Designing a nanobody against an HTH family transcriptional regulator

The target is an HTH family transcriptional regulator protein: MSAKKSFRPKILQTIRQANDNGDAAAAFYEDRRKWAEYLVAMPGLSDRAFRVGYWLSRRMNGDDKCCWYSVPGIAERMGKSERSIRYGIAELRERNVLIVIEEKGKQNCYFLHAPFM

The starting nanobody, numbered sequentially along its chain: QVQLVESVGGLVQPGDSLRLSCAASGPTSSIVGTAWFRQVPGKEREFVSHIISVGYAEYADSVEGRFTISRDSAKRTVYLQMNTLAPEDTAAYYCAAAVHYNNDYYLPDKYDSWGQGTLVTVSS

Here is the predicted structure of the unmutated complex.
């Protein structure tokens, strides 16, 4: 089936093709759990950044290993201002725990990062 | 300081395959992404491929479908499997590591650490 104008970036398509067994999905869910614990223990991480990061992490699954949302979409669903969401995301990026893939005209794609990943 | 060591390259025939490895040492926990670049004498370094920590990859158009980048997270090693090699793939291959993700992953100046390079020669 030819692609509709998809919310799924090129990187997601590449990963789905390379992710060919269930062990990778199980490893992702374990890494997601460890990632949340890593953030809980992170000195100086703001409650705002933690809440945004945790919210995003729960929208990711073992097949895609990411999620995609616009900042307005996140803000609406969390009941927060767009500015608050942007600050939370920026803090997570600065601490190297969130990777944000930006493509013109598309929703951002969010990936987790931690030293053990 | 992150240190990167490429495997030995080689001299191969057109159509052959070769796998390069890039082993990272030192404070490697900060690495977000690893890339391969290549350089022909007299030319600028050319982006080949990159992979970010969770296994997501991108490729230059000239190598897509022939080259595969992969990552062994336990060993902090990134591989470049090069299939269907042609004389135009002859170059010095460099691995590079970034400690912050940047959407301009194809630009050499976005990378913080570099290997010494390894020569791959595809005879004609």
């Amino acid at each position: 089936m030819s692609a509709k104008k998809s919310f799924r970036p090129k990187i997601l398509q590449t990963i789905r093709q390379a992710n060919d067994n269930g062990d990778a999905a199980a490893a992702f869910y374990e890494d997601r759990r460890k990632w949340a614990e890593y953030l809980v223990a992170m000195p100086g991480l703001s409650d705002r950044a933690f809440r945004v990061g945790y919210w995003l992490s729960r929208r990711m699954n073992g097949d895609d290993k990411c999620c995609w949302y616009s900042v307005p979409g996140i803000a609406e669903r969390m009941g927060k201002s767009e500015r608050s969401i942007r600050y939370g995301i920026a803090e997570l990026r600065e601490r190297n725990v969130l990777i944000v893939i930006e493509e013109k005209g598309k929703q951002n794609c969010y990936f987790l990062h931690a030293p053990f990943m | 300081q992150v240190q990167l060591v490429e495997s030995v390259g080689g001299l191969v025939q057109p159509g052959d395959s070769l796998r390069l490895s890039c082993a990272a040492s030192g404070p490697t926990s900060s690495i977000v992404g690893t890339a391969w670049f290549r350089q022909v004498p007299g030319k600028e370094r050319e982006f080949v491929s990159h992979i970010i920590s969770v296994g997501y990859a991108e490729y230059a158009d000239s190598v897509e479908g022939r080259f595969t980048i992969s990552r062994d997270s336990a060993k902090r090693t990134v591989y470049l499997q090069m299939n269907t090699l042609a004389p135009e793939d002859t170059a010095a291959y460099y691995c590079a590591a970034a400690v912050h993700y940047n959407n301009d992953y194809y630009l050499p100046d976005k990378y913080d650490s570099w290997g010494q390079g390894t020569l791959v020669t595809v005879s004609s």

All structures and binding effects here are model predictions, and experiments could show something different.

The first round changes the binder's CDR3, Val99 to Glu and His100 to Arg, and predicted affinity is higher. Position 99 keeps its backbone hydrogen bond to target Asn96. Where histidine only rested against Asn96, the longer, positively charged arginine forms a salt bridge with target Glu94 and hydrogen bonds to the backbone of Arg93 and Glu94. These bonds probably explain the gain, though neither replacement is tested alone. This design becomes the parent, the best so far, on which new replacements are made.

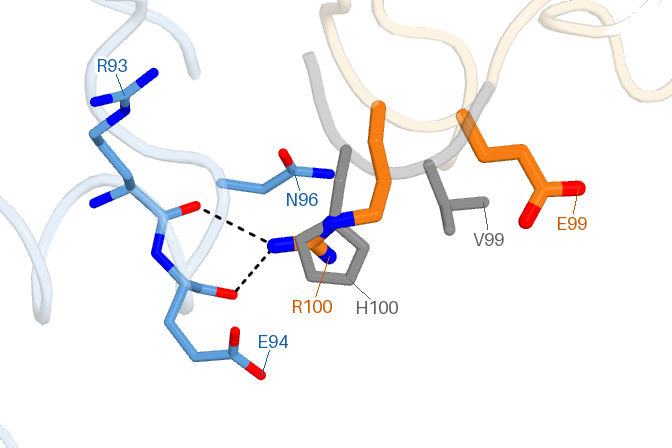
His100 to Arg and Val99 to Glu, with old side chains in gray, new ones in orange, and target Arg93, Glu94 and Asn96 in blue. These views use one predicted model apiece and draw its polar contacts as dashes; the text counts only contacts that most of the models share.

Next come Ile52 to Val in CDR2 and Arg100 to Ile in CDR3. The pair scores far below the parent, with no reliable binding pose. Valine has less reach than the isoleucine that lay against target Ile99 and Phe111, and a hydrocarbon side chain at 100 cannot reproduce arginine's polar bonds. Either loss could matter, and both replacements are dropped.

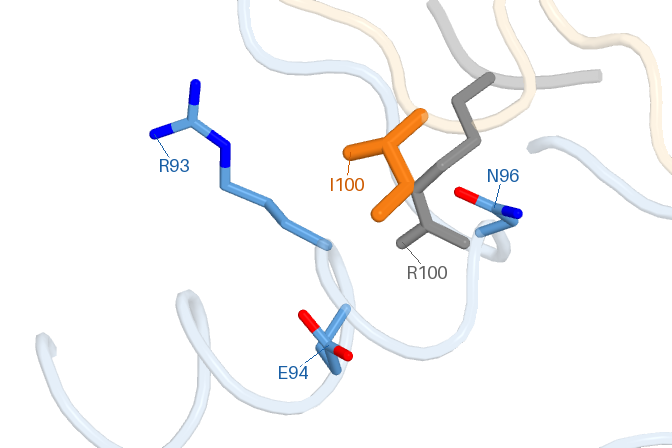
Arg100 to Ile, with target Arg93, Glu94 and Asn96.

Val32 to Ala in CDR1, together with Glu99 to Tyr in CDR3, is predicted to weaken binding greatly. In the parent, which stays, Val32 touches target Ile99 and His113, while Glu99 bonds to Asn96 through its backbone. A bulky ring at 99 might disturb that loop, but the variant cannot be placed with confidence, so the cause is uncertain.

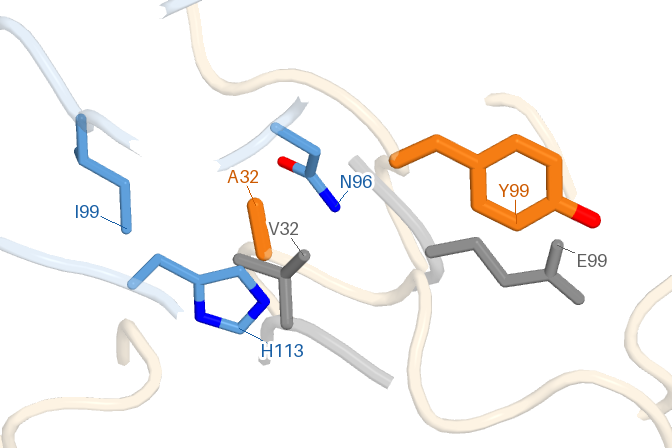
Val32 to Ala and Glu99 to Tyr, with target Asn96, Ile99 and His113.

With Ser53 to Asn in CDR2 and Asn103 to Asp in CDR3, predicted affinity is lower. The parent's Ser53 hydrogen bonds to target His113, and its Asn103 grazes Val100, Ile101 and Glu102. Aspartate might be repelled by that glutamate, although no dependable pose is available to check this. The parent is kept.

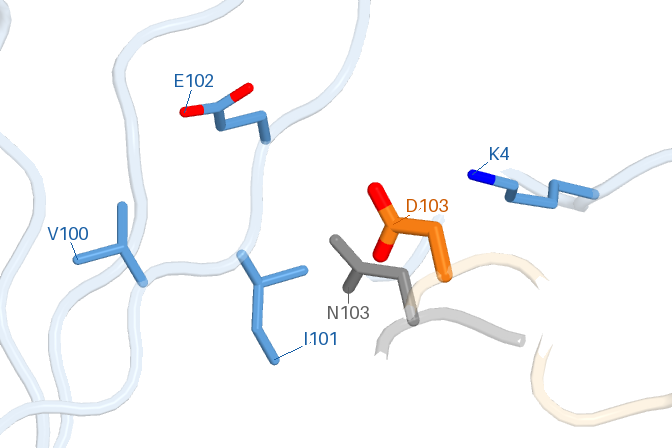
Asn103 to Asp, with target Lys4, Val100, Ile101 and Glu102.

At the same positions, Ser53 to Pro and Asn103 to Pro are strongly disfavored by the calculation and are discarded. The pose is again unresolved. Proline lacks the hydroxyl serine offers target His113, and it restricts the backbone, so either loop may lose its binding shape.

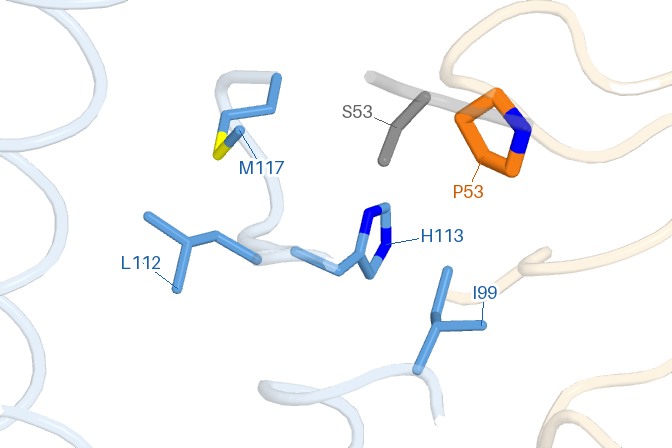
Ser53 to Pro, with target Ile99, Leu112, His113 and Met117.

Two CDR2 replacements, Tyr56 to Met and Tyr59 to Arg, are predicted to diminish binding. Tyr56 lies against target Ile11, Thr14 and Ile101, whereas Tyr59 has no lasting contact. Flexible methionine may cover that surface less well than a flat ring, but without a trustworthy pose this is conjecture. Neither is retained.

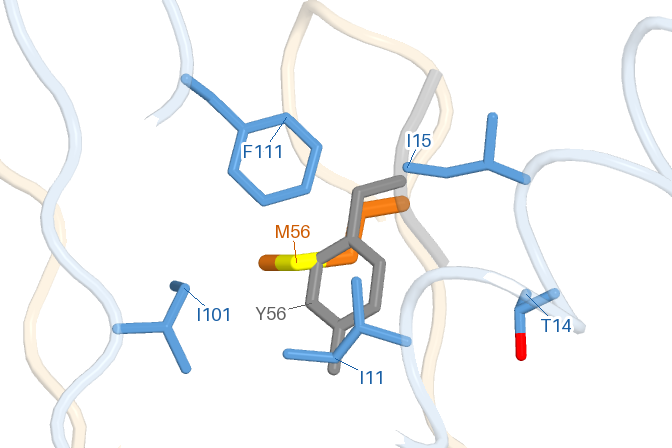
Tyr56 to Met, with target Ile11, Thr14, Ile101 and Phe111.

Also in CDR2, Val54 to Tyr and Glu58 to Ala are predicted to boost binding. Valine touched target Phe111; tyrosine instead meets Phe28, Asp31, Lys65 and Met117 and hydrogen bonds to Asp31. A large ring with a polar tip seems well suited to this mixed patch. Position 58 trades a salt bridge with target Lys10 for contact with Pro9. The binder shifts, and its Ser29 leaves target Pro115. Both replacements enter the parent.

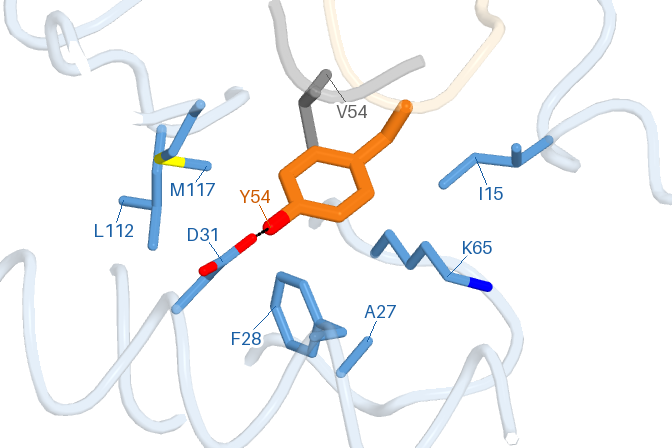
Val54 to Tyr, with target Phe28, Asp31, Lys65 and Met117.

The following round pairs Ile52 to Val with Ser53 to His and scores below the parent, which remains in place. Histidine hydrogen bonds to target His113 and the Met117 backbone, where serine now only brushes the surface. However, valine loses target Phe111 and scarcely reaches Ile99. The binder's Tyr54 also loses packing against Asp31, and framework Arg71 its bond to Met117. The new hydrogen bonds apparently do not repay these losses.

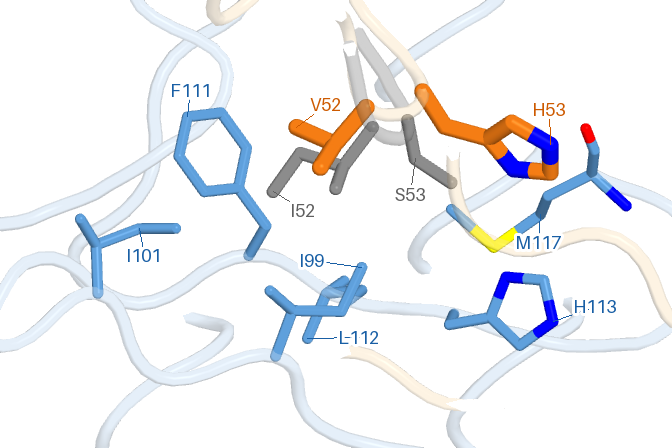
Ser53 to His and Ile52 to Val, with target Ile99, Phe111, His113 and Met117.

Tyr56 to Ser and Ala57 to Ser, neighbors in CDR2, are disfavored by the calculation. Tyrosine covered target Ile11, Ile101 and Phe111, while little Ser56 reaches Leu12 and Phe111. Position 57 exchanges packing on Leu12 for a backbone hydrogen bond with Gln13. The binder moves and picks up contacts with target Phe7 and Pro115, but these seem insufficient to replace the ring's hydrophobic coverage. The parent stands.

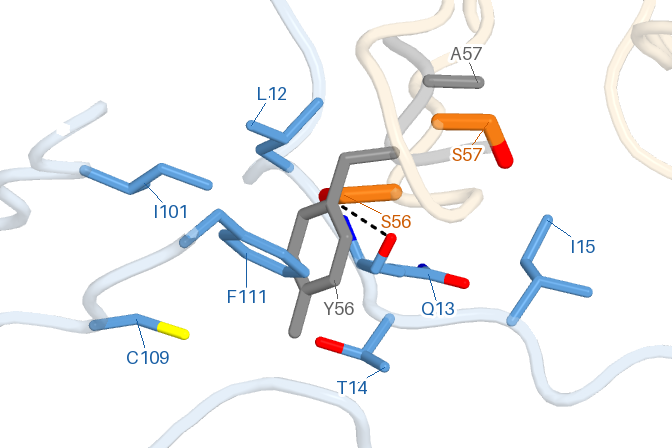
Tyr56 to Ser and Ala57 to Ser, with target Leu12, Gln13, Ile101 and Phe111.

Combining Ile52 to Pro and Tyr54 to Lys in CDR2 with Tyr106 to Val in CDR3 leaves predicted affinity much lower, and no convincing pose emerges. The variant removes the isoleucine lying on target Ile99 and Phe111 and the ring spanning Phe28, Asp31, Lys65 and Met117. Tyr106 only skimmed Phe7, so the CDR2 replacements are the likelier culprits. All are set aside.

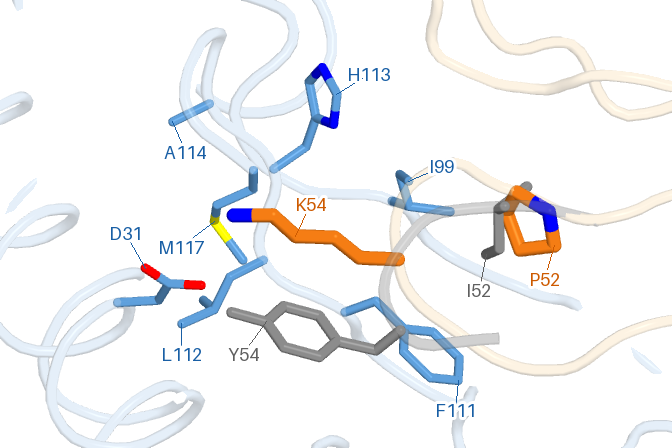
Tyr54 to Lys and Ile52 to Pro, laid onto the parent's pose, with target Asp31, Ile99, Phe111 and Met117.

In CDR1, Thr28 to Tyr and Val32 to Ala are predicted to strengthen binding, and both are carried forward. Tyr28 lightly touches target Pro115, where threonine had no steady contact. Ala32 keeps His113 but gives up Ile99, and the binder's Ser30 gains a hydrogen bond to Asn96 and contact with Pro115. The loop may simply settle better. Alanine's acceptance here also casts suspicion on Glu99 to Tyr, its earlier partner, although the parent has since changed.

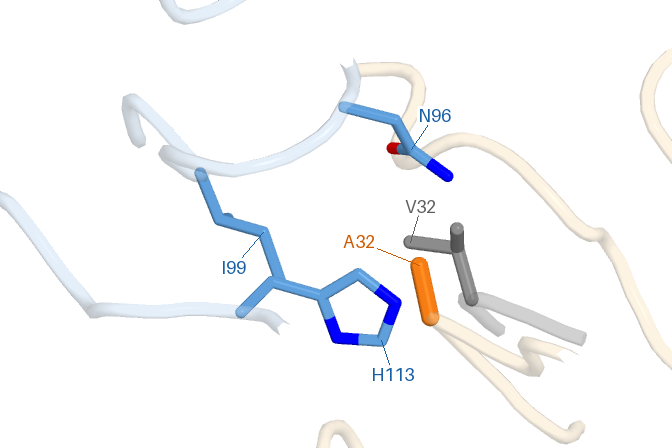
Val32 to Ala, with target Asn96, Ile99 and His113.

A variant carrying Ile52 to Leu in CDR2 and Tyr101 to Gln in CDR3 scores well below the parent and is dropped. Tyr101 lay along target Ile99, Val100 and Ile101, a hydrophobic strand that probably suits polar glutamine poorly. Leucine branches differently from isoleucine and may fit Ile99 and Phe111 less snugly. The pose is too uncertain to separate these effects.

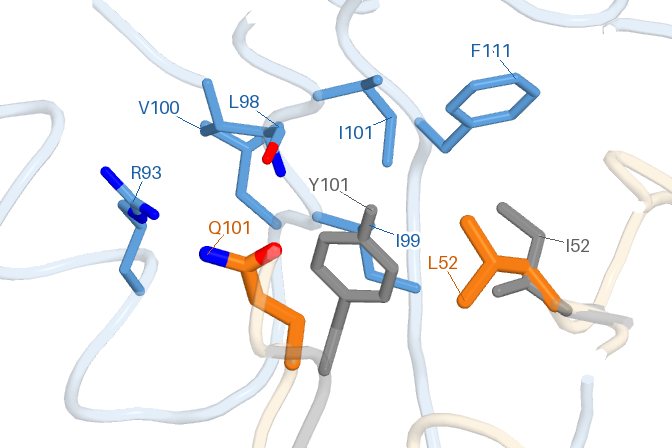
Tyr101 to Gln and Ile52 to Leu, with target Ile99, Val100, Ile101 and Phe111.

Gly33 to Thr and Thr34 to Met in CDR1, with Ala98 to Ser in CDR3, are favored by the calculation and join the parent. None contacts the target steadily before or after, so any effect is presumably indirect, through loop shape. The binder's Ile52 gains target Ile101, Ser53 gains Phe111, and Tyr56 trades Ile101 for a hydrogen bond to the Asp64 backbone. Bonds from Ser30 to target Asn96 and Arg71 to target Met117 disappear, so contacts alone do not clearly explain the gain.

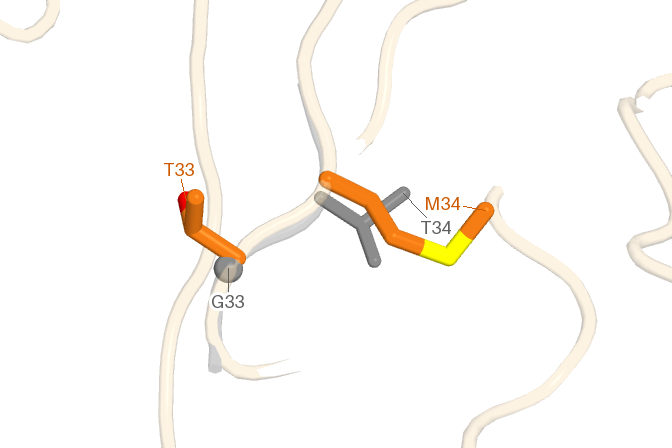
Gly33 to Thr and Thr34 to Met, with no target residue close enough to draw.

Ser30 to Arg in CDR1, plus Glu99 to Gln and Arg100 to Leu in CDR3, is predicted to diminish binding sharply. Arg30 bonds to the backbone of target Arg95 and Asn96 but forfeits serine's bond to His113. Gln99 preserves the backbone bond to Asn96. Leu100 merely leans on Asn96, losing arginine's bonds to Arg93 and Glu94, plausibly a major cost. The binder's Tyr54 also loses its bond to target Asp31. The parent is unchanged.

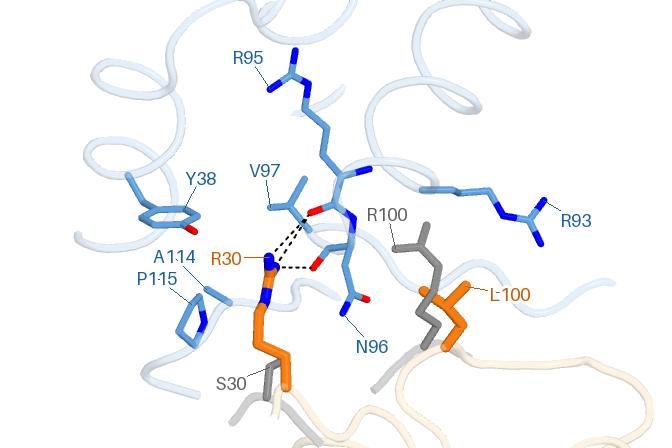
Ser30 to Arg and Arg100 to Leu, with target Arg93, Arg95, Asn96 and Pro115.

With Tyr54 to Val and Ala57 to Ile in CDR2, predicted affinity is far lower. Valine returns to target Phe111, abandoning Phe28, Asp31, Lys65 and Met117. Ile57 touches Leu12 but lacks the backbone hydrogen bond that Ala57 makes to it. The binder shifts, and its Tyr56 loses the bond to target Asp64. This supports the value of Tyr54, though the bulkier Ile57 may share the blame. Neither replacement is kept.

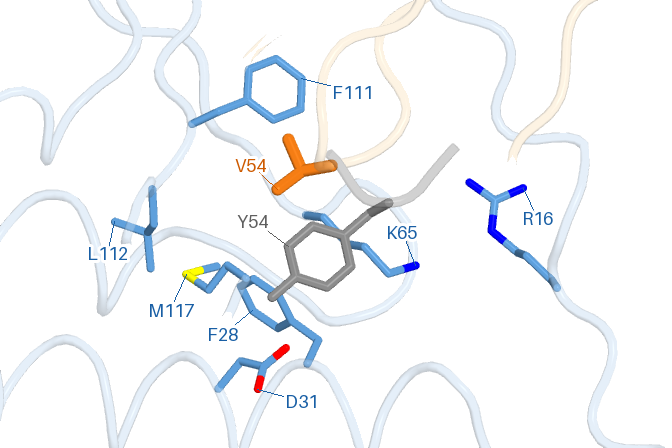
Tyr54 to Val, with target Phe28, Asp31, Lys65, Phe111 and Met117.

The best design is therefore the parent that acquired Thr33, Met34 and Ser98. It also carries Tyr28, Ala32, Tyr54, Ala58, Glu99 and Arg100, and scores far above the start, with a confidently modelled interface.

Its sequence is: QVQLVESVGGLVQPGDSLRLSCAASGPYSSIATMAWFRQVPGKEREFVSHIISYGYAAYADSVEGRFTISRDSAKRTVYLQMNTLAPEDTAAYYCAASERYNNDYYLPDKYDSWGQGTLVTVSS

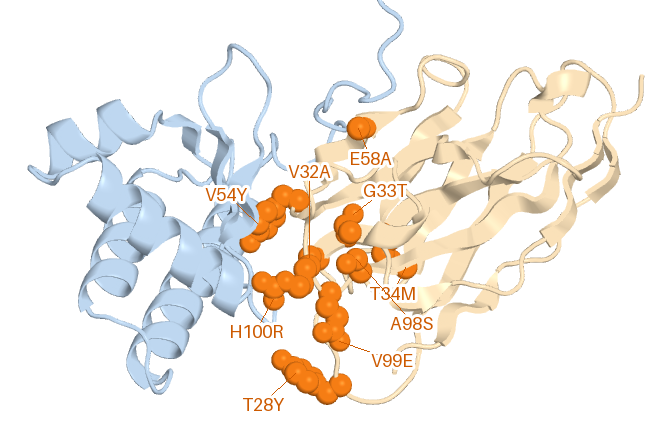
The final complex, with the target in pale blue, the binder in pale orange and side chains that differ from the start as orange spheres.

The predictions favor a binder that covers the target's hydrophobic strands, with Ile52 on target Ile101 and Phe111 and Tyr101 along target Ile99 to Ile101. They favor aromatic side chains with polar tips in CDR2: Tyr54 reaching target Phe28 and Asp31, and Tyr56 meeting Gln13, Asp64 and Phe111. Position 100 appears to need a long hydrogen bond donor such as arginine for the backbone of target Arg93 and Glu94. Small residues suit binder positions 30 and 32 near target His113, position 53 near Phe111, and positions 57 and 58 near Leu12 and Ile11.

The calculations argue against replacing Ile52, removing the rings at 54, 56 or 101, putting a hydrophobic residue at 100, or introducing proline at the loop positions tried. Because every round combines replacements, each of these preferences is an inference.